# A helical minibinder for a putative pterin-4-alpha-carbinolamine dehydratase

The target, a putative pterin-4-alpha-carbinolamine dehydratase or one domain of it: MSTLTVDELVRKKCSPCEGGIPPVPADEARALLTHIEGWKLADDGTRIKRSWTAKNFMAAIDFFNKVAELAEQDGHHPDLHLEGYRNVSIELWTHAIGGLSENDFILAAKINQLPIKIKK

The starting design, a 74-residue minibinder with three helices: GPSLEELERRLAEEVMKIVIPLWKEYLRRRKSMSKEQQREFMREYSRAYRYFRKGEYDKFVEAAMRMVYILFFQ

Folding the sequences together gives this model.
């Protein structure tokens, strides 16, 4: 998993994680994120997060609906945050292991391909 | 019987099964640990992760044992 390209990540499908694998360590996560635009590693190394300022409320909701469809298709579900009616953030982590798995990076790369109307 | 290398791999695979509980225990304890202890644990965790992926199983087991020591005996 060390240096997967974005092209490789978006071709993968998330697989179930039943807690039989160790979390991706922070330094490996940072290496992966150099290729996945916009996502930041949390201070405790357990999550990755990206934020957008949507054009308006409906743009934020439309984006979340696309993310939801993707999450259902891949079987891996992010935390979705909407505050101030258009300030969007998405957090990814794997609950079964209390940290990051390959699935989190797969979904981050796929979410980056989804359209969102941004405030200019 | 199996070679020493095969036995080391099998041991490492069994030790890997406890790495996730160790990580969860670290998350539970980290607020009561010094910053240096936190940094030391994260360093050993990263080493263990890499040694396992490289197939350097003796070094993986050693790093995992250091994780246990940091959590329970320091």
């Amino acid at each position: 998993m060390s240096t997967l390209t974005v092209d490789e990540l978006v071709r993968k499908k998330c697989s179930p994680c039943e807690g039989g694998i160790p979390p991706v360590p922070a330094d490996e996560a940072r290496a992966l994120l150099t290729h996945i635009e916009g996502w930041k590693l949390a201070d405790d190394g357990t999550r990755i997060k990206r934020s957008w300022t949507a054009k308006n409320f409906m743009a934020a909701i439309d984006f979340f609906n696309k993310v939801a469809e993707l999450a259902e298709q891949d079987g891996h579900h992010p935390d979705l945050h909407l505050e101030g009616y258009r300030n969007v953030s998405i957090e990814l982590w794997t609950h079964a292991i209390g940290g990051l798995s390959e699935n989190d990076f797969i979904l981050a790369a796929k979410i980056n391909q989804l359209p969102i109307k941004i405030k200019k | 019987g199996p070679s020493l290398e095969e036995l080391e791999r099998r041991l490492a695979e069994e030790v890997m099964k406890i790495v996730i509980p160790l990580w969860k225990e670290y998350l539970r304890r980290r607020k009561s640990m010094s910053k240096e202890q936190q940094r030391e644990f994260m360093r050993e965790y990263s080493r263990a992760y890499r040694y396992f992926r490289k197939g350097e199983y003796d070094k993986f087991v050693e790093a995992a044992m250091r994780m246990v020591y940091i959590l329970f005996f320091q």

The site on the target comprised a glycine- and proline-rich loop from Gly19 to Pro25, a helix bearing the acidic Asp27 and Glu28, and loops from Asp43 to Arg47 and Ala96 to Gly99. The binder faced it with its first two helices.

Every structure and outcome here was computed, and none was measured in a laboratory. Each design was compared with the template, the best design up to that point, and all changes were made in the binder.

1. Arg50Phe replaced a second-helix arginine that formed a salt bridge with the target's Asp27. Under this change, predicted affinity for the target went down. The complex could not be modelled reliably, so the new contacts were unknown. A phenyl ring offers a carboxylate neither a countercharge nor a hydrogen bond, which probably explained the loss.

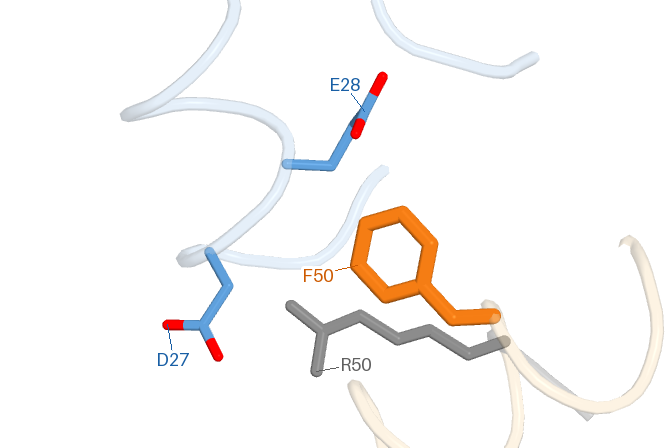
Arg50Phe beside target Asp27 and Glu28, with the old side chain in gray, the new one in orange and target residues in blue. These views use one predicted model apiece and draw its polar contacts as dashes; the description keeps to bonds found in a majority of the models.

2. Leu27Ala, Tyr49Asp and Arg53Asn were made together. Leu27 had rested against target Thr46, Tyr49 had covered target Pro22, Val24 and Pro25, and Arg53 had paired with target Glu28. The predicted bottom line was poorer binding. No dependable arrangement emerged, and no single change could be blamed, although aspartate seemed a poor match for nonpolar prolines next to an acidic helix.

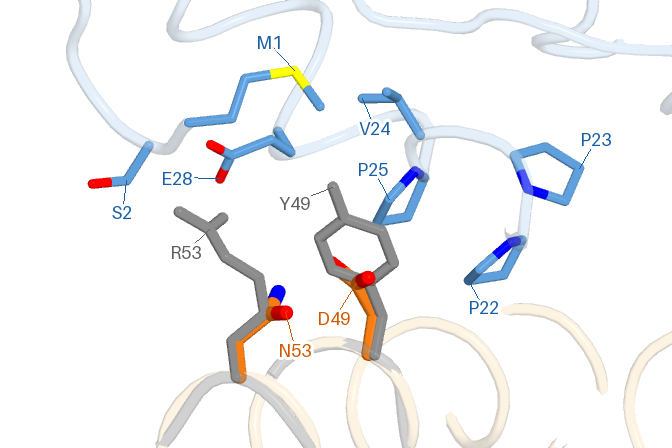
Tyr49Asp and Arg53Asn, overlaid on the template's pose, with target Pro22 to Pro25 and Glu28.

3. Ile20Tyr and Tyr49Leu altered both sides of the binder's hold on target Pro22. Ile20, in the first helix, had touched target Gly19 to Pro22 and Ile97, while Tyr49 lay over the prolines. Upon these changes, the complex was predicted to form less readily. Its geometry was uncertain. Tyrosine may have been too bulky at 20, or leucine may have lacked the flat face that suits proline rings.

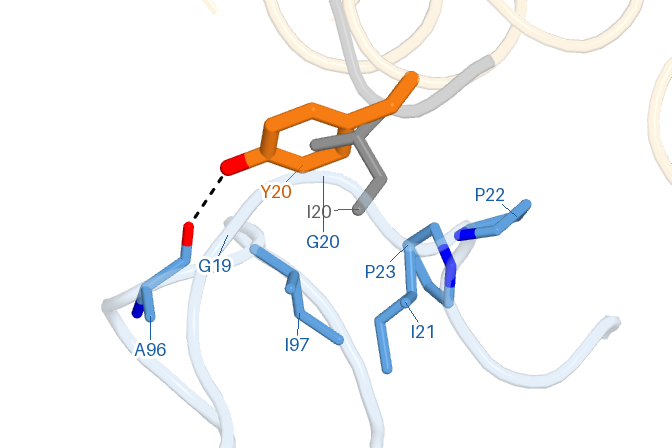
Ile20Tyr with target Gly19 to Pro23, Ala96 and Ile97.

4. Arg53Gln removed the second-helix charge that paired with target Glu28. Under this change, modelled affinity held about steady, and the template was kept. Gln53 found no lasting partner, while the binder's Arg30 gained a salt bridge to target Asp44 and its Leu27 shifted from target Thr46 to Gly98. The Glu28 pairing appeared dispensable, perhaps because exposed salt bridges compete with water.

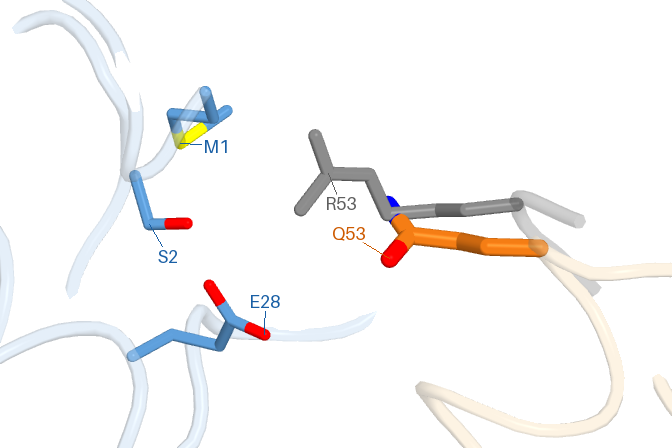
Arg53Gln with target Glu28, Met1 and Ser2.

5. Leu27Val shortened the first-helix side chain touching target Thr46, and Gln37Arg added a charge at a second-helix position with no persistent target contact. The bottom line was poorer predicted binding. The binder could not be placed with confidence, leaving the result unexplained and the two changes inseparable.

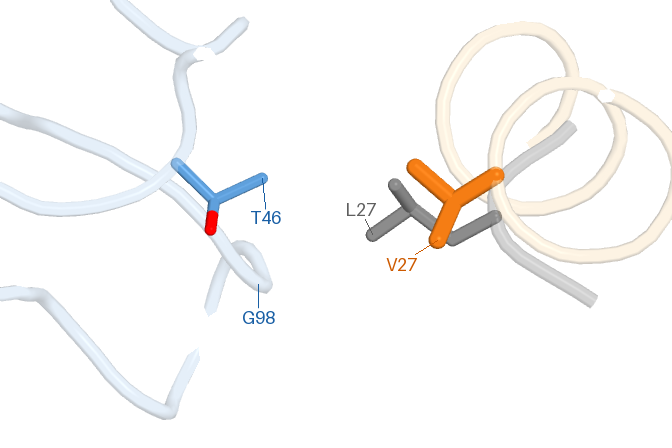
Leu27Val with target Thr46 and Gly98.

6. Leu27Val, again at the contact with target Thr46, was combined with Glu8Ala in the first helix and Phe72Tyr in the third, where neither old residue had engaged the target. Upon these changes, the complex was predicted to form far more readily, and this design became the template.

Val27 only grazed target Thr46 and Gly98, and Ala8 and Tyr72 stayed clear of the target. However, the binder's Tyr26 gained a hydrogen bond to the backbone of target Asp44, and its Arg30 a salt bridge to the same residue. Contacts from Met16 to target Pro22 and from Tyr49 to target Val24 lapsed. The binder apparently settled toward the Asp44 loop, though no one change could take the credit.

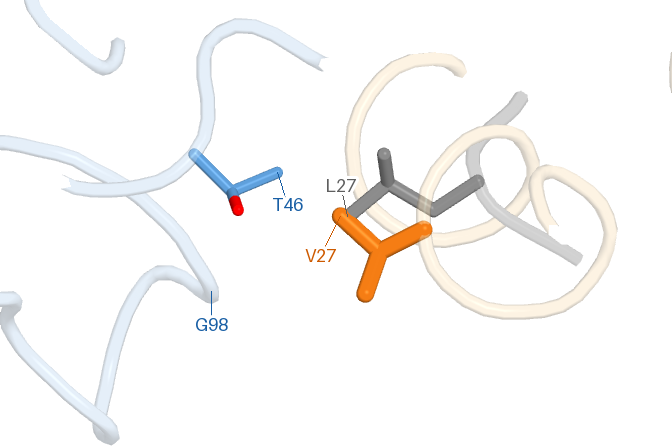
Leu27Val near target Thr46 and Gly98.

7. Trp23Tyr, Met42Arg and Asp58Glu affected one helix each. Trp23 had touched target Pro23, Gly45 and Thr46 and hydrogen-bonded to the target's Gly98 backbone. Met42 had leaned on target Asp44, and Asp58 had no regular partner on the target. Under these changes, predicted affinity fell sharply. No trustworthy structure resulted. Tyrosine may not reproduce the breadth and hydrogen-bond geometry of an indole, but the arginine was also a suspect.

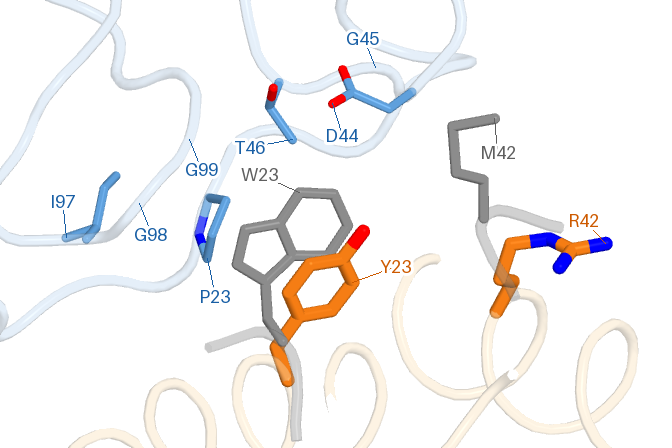
Trp23Tyr and Met42Arg with target Pro23, Asp44 to Thr46 and Ile97 to Gly99.

8. Ile20Asn put a small polar residue where isoleucine had nestled against target Gly20 and Pro22. The predicted bottom line was much poorer binding. Asn20 still touched Pro22 and even hydrogen-bonded to the Gly20 backbone, but the binder's Lys24 lost its hold on target Ala96 and Ile97. The new bond evidently did not replace the fit of a compact hydrophobic side chain.

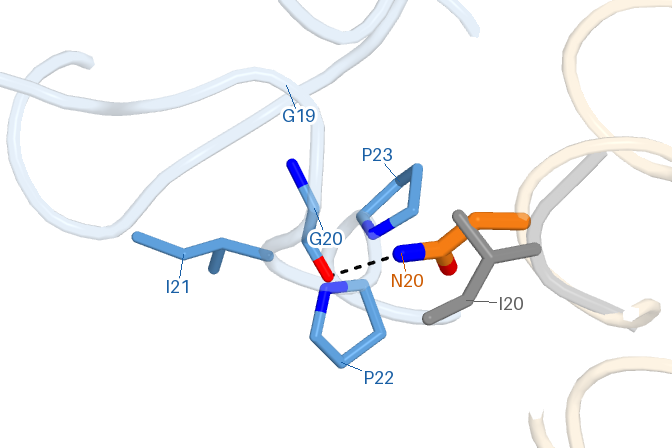
Ile20Asn with target Gly19 to Pro23.

9. Lys24Leu, Arg30Asn and Tyr49Asn came together. Lys24 had hydrogen-bonded to the backbone of target Ala96 and touched target Ile97. Arg30 had paired with target Asp44, close to the like charge of target Arg47, and Tyr49 had covered target Pro22 and Pro25. Upon these changes, the complex was expected to form far less readily. Its arrangement was unresolved. Losing the ring over the prolines was one plausible cause among several.

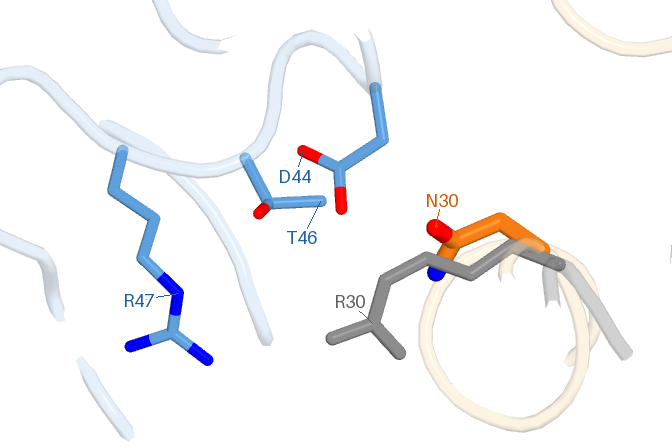
Arg30Asn, overlaid on the template's pose, with target Asp44, Thr46 and Arg47.

10. Gln38Leu replaced a second-helix residue that only brushed target Asp43 and Asp44. Under this change, computed affinity stayed about level, and the template was unchanged. Leu38 sat more firmly against Asp44, and the binder's Ser46 moved against target Asp27. Nonpolar contact with a charged residue presumably added little by itself.

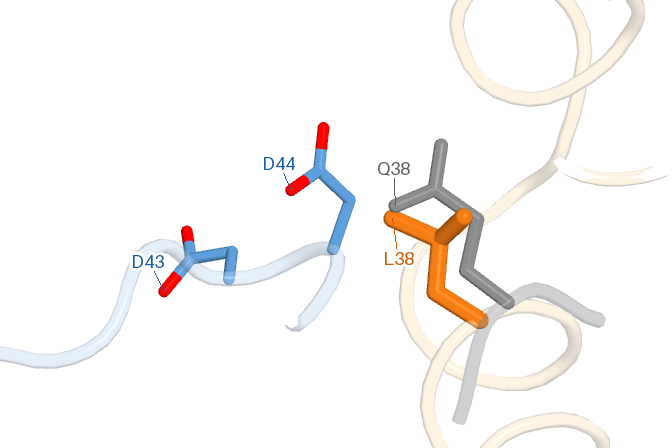
Gln38Leu with target Asp43 and Asp44.

11. Tyr26His, Arg30Glu and Tyr49Phe altered, respectively, the hydrogen bond to the backbone of target Asp44, the salt bridge to its side chain, and the ring over target Pro22 and Pro25. The bottom line was a large drop in predicted binding. No reliable complex was obtained. Histidine may have fallen short of the backbone, and glutamate could have repelled Asp44. The role of the Tyr49 hydroxyl remained unknown.

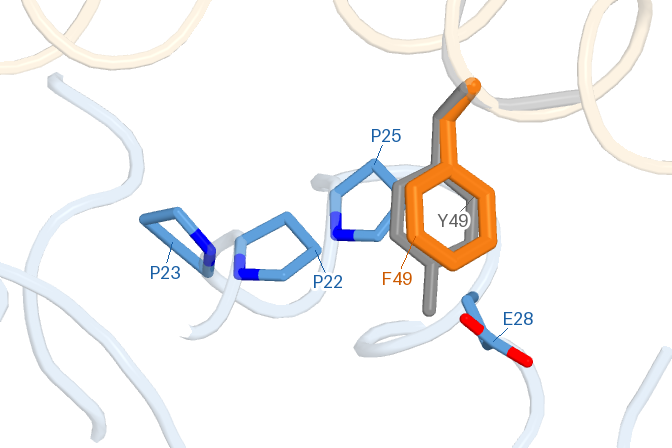
Tyr49Phe, overlaid on the template's pose, with target Pro22, Pro23, Pro25 and Glu28.

12. Gln38Leu was paired with Met42Gln, one helical turn away. Gln38 had skimmed target Asp43 and Asp44, and Met42 had lain against Asp44. Upon these changes, the complex was predicted to form more readily, and this design became the template. Leu38 touched Asp44 as in design 10, while Gln42 kept the methionine's contact and added hydrogen bonds to the Asp43 and Asp44 backbone. Since Gln38Leu alone had been neutral, the glutamine's amide probably supplied the gain, possibly with help from the leucine.

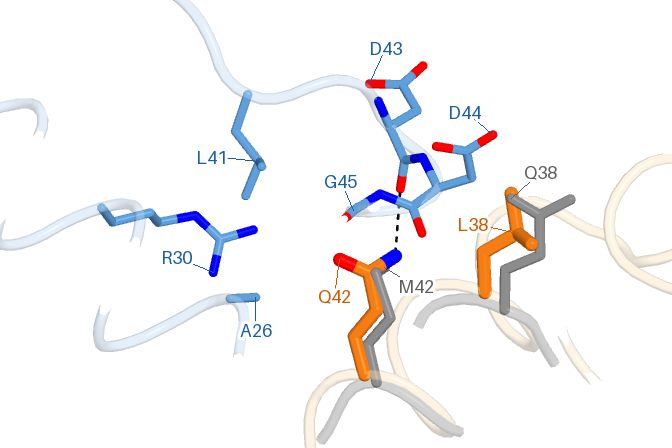
Met42Gln and Gln38Leu with target Ala26 and Asp43 to Gly45.

13. Lys24Arg and Gln42Arg replaced the lysine at target Ala96 and Ile97 and the glutamine bonded to the target's Asp43 and Asp44 backbone. Under these changes, predicted affinity went down steeply. Arg24 kept the lysine's contacts. Arg42 kept the bond to Asp43, lost that to Asp44 and approached the target's own Arg30. The binder's Lys35 also lost a salt bridge to Asp43, and Leu38 left Asp44. Repulsion and crowding at 42 were likely causes, although Arg24 could not be cleared.

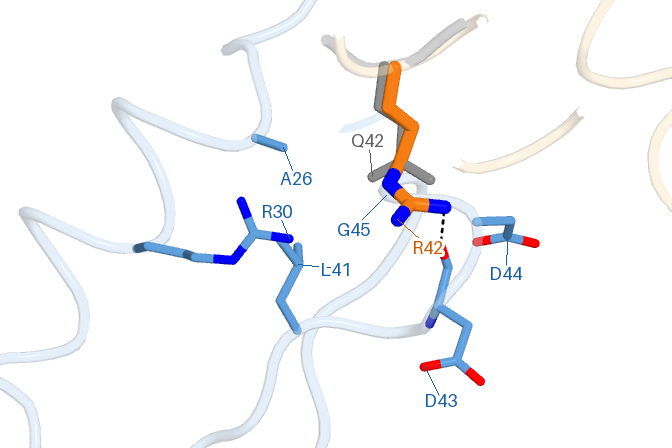
Gln42Arg with target Arg30, Asp43 and Asp44.

14. Pro21Ala replaced a first-helix proline that made no sustained contact with the target. The predicted bottom line was improved binding, and this design became the template. Ala21 made no contact either, and the salt bridge from binder Lys35 to target Asp43 disappeared, so contacts did not explain the gain. Alanine restores the backbone hydrogen bond that proline cannot donate, and may have steadied the helix carrying Ile20 and Trp23.

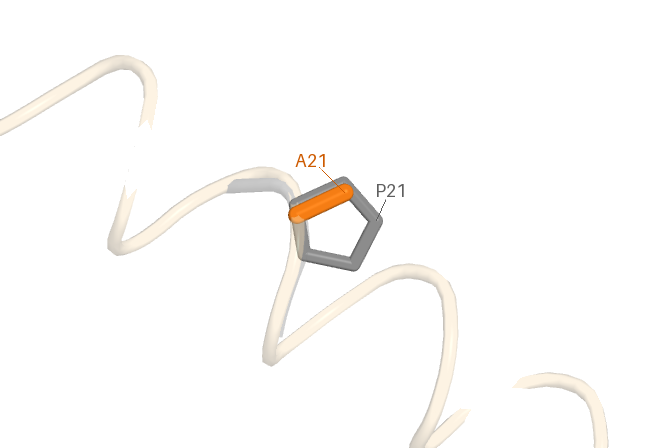
Pro21Ala, with no target residue close enough to be drawn.

15. Tyr26Thr shortened the first-helix residue that hydrogen-bonded to the backbone of target Asp44. Upon this change, the modelled complex formed far less readily. Thr26 no longer engaged the target, and the binder's Ile20 and Gln42 lost close contact with target Ile21 and Asp44, respectively. Threonine also has a hydroxyl, but apparently lacked the reach to deliver it.

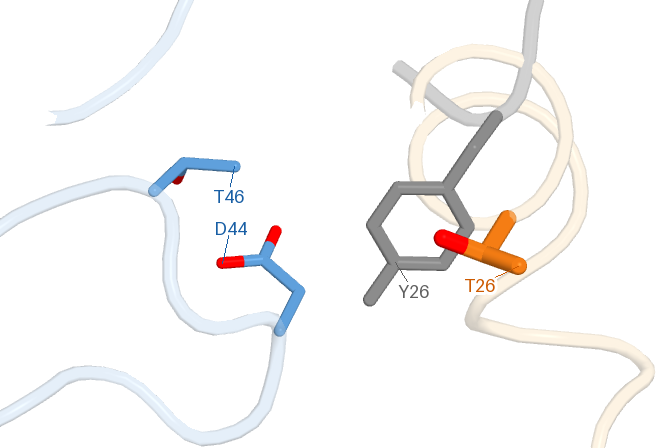
Tyr26Thr with target Asp44 and Thr46.

16. Lys24Arg, Tyr26Leu and Arg50Gln were combined. In this template Lys24 only grazed target Gly19 and Ala96, Tyr26 bonded to the target's Asp44 backbone, and Arg50 paired with target Asp27. Under these changes, predicted affinity dropped markedly. Arg24 hydrogen-bonded to the Ala96 backbone and touched target Ile97, but Leu26 scarcely reached Asp44, and Gln50 traded the salt bridge for a hydrogen bond to target Glu28. Designs 1 and 15 suggested that the losses at 50 and 26 could both have contributed.

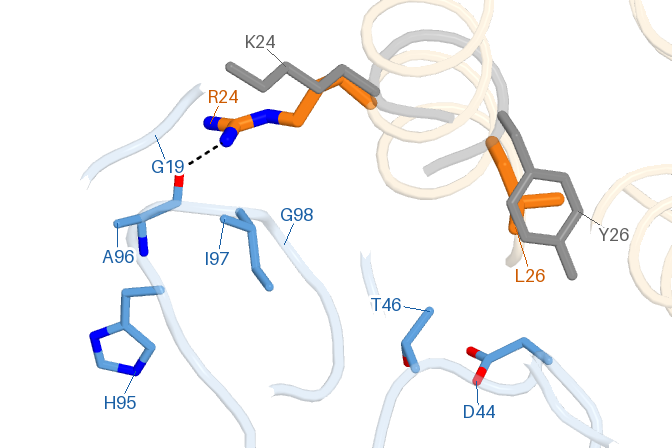
Lys24Arg and Tyr26Leu with target Gly19, Asp44, Ala96 and Ile97.

17. Arg30Ala removed the arginine lying between target Asp44 and Arg47, while Gln37Lys and the third-helix Phe60Gln altered residues that did not engage the target. The bottom line was essentially unaffected predicted binding, and the template stood. Ala30 made only slight contact with Asp44, Lys37 and Gln60 made none, and the binder's Lys35 regained its salt bridge to target Asp43. That pairing, or relief from Arg47 repulsion, may have offset the lost bridge.

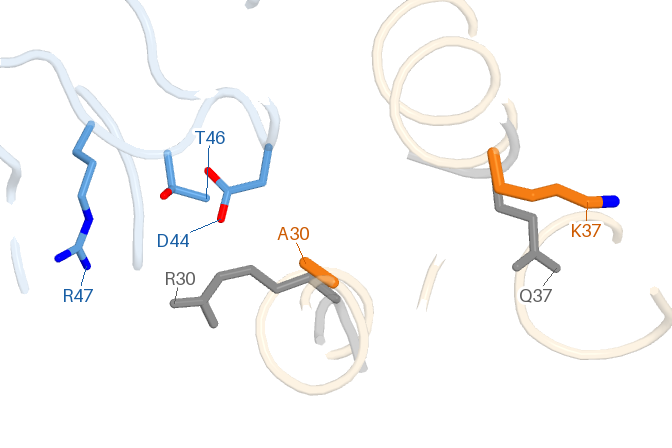
Arg30Ala and Gln37Lys with target Asp44, Thr46 and Arg47.

The best overall was design 14, which carried Glu8Ala, Pro21Ala, Leu27Val, Gln38Leu, Met42Gln and Phe72Tyr. It had a confidently modelled interface and was predicted to bind far better than the starting design.

Its sequence: GPSLEELARRLAEEVMKIVIALWKEYVRRRKSMSKEQLREFQREYSRAYRYFRKGEYDKFVEAAMRMVYILYFQ

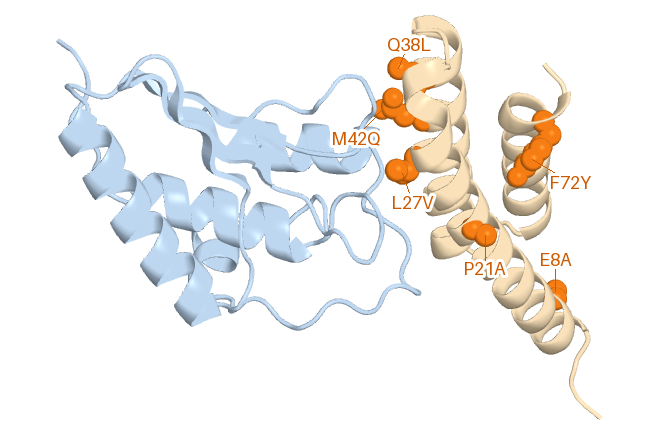
The final complex, with the target in pale blue, the binder in pale orange and the side chains that differ from the start as orange spheres.

The predictions favored a binder that covered the target's prolines and hydrogen-bonded to its loop backbones. Single changes gave the clearest support for a compact hydrophobic isoleucine at 20 against target Gly20 to Pro22, a long hydrogen-bonding tyrosine at 26 reaching target Asp44, and arginine at 50 opposite target Asp27. Neutral glutamine was favored at 42, alongside Leu38, and alanine over proline at 21.

The binder's Trp23, Tyr45 and Tyr49 supplied the aromatic cover for the prolines, but Trp23 and Tyr49 were changed only in combinations and Tyr45 never. The salt bridges from the binder's Arg30 and Arg53 each appeared expendable. The predictions argued against asparagine at 20, shorter side chains at 26 and loss of the charge at 50, and less firmly against arginine at 42, where the target's Arg30 lay close by.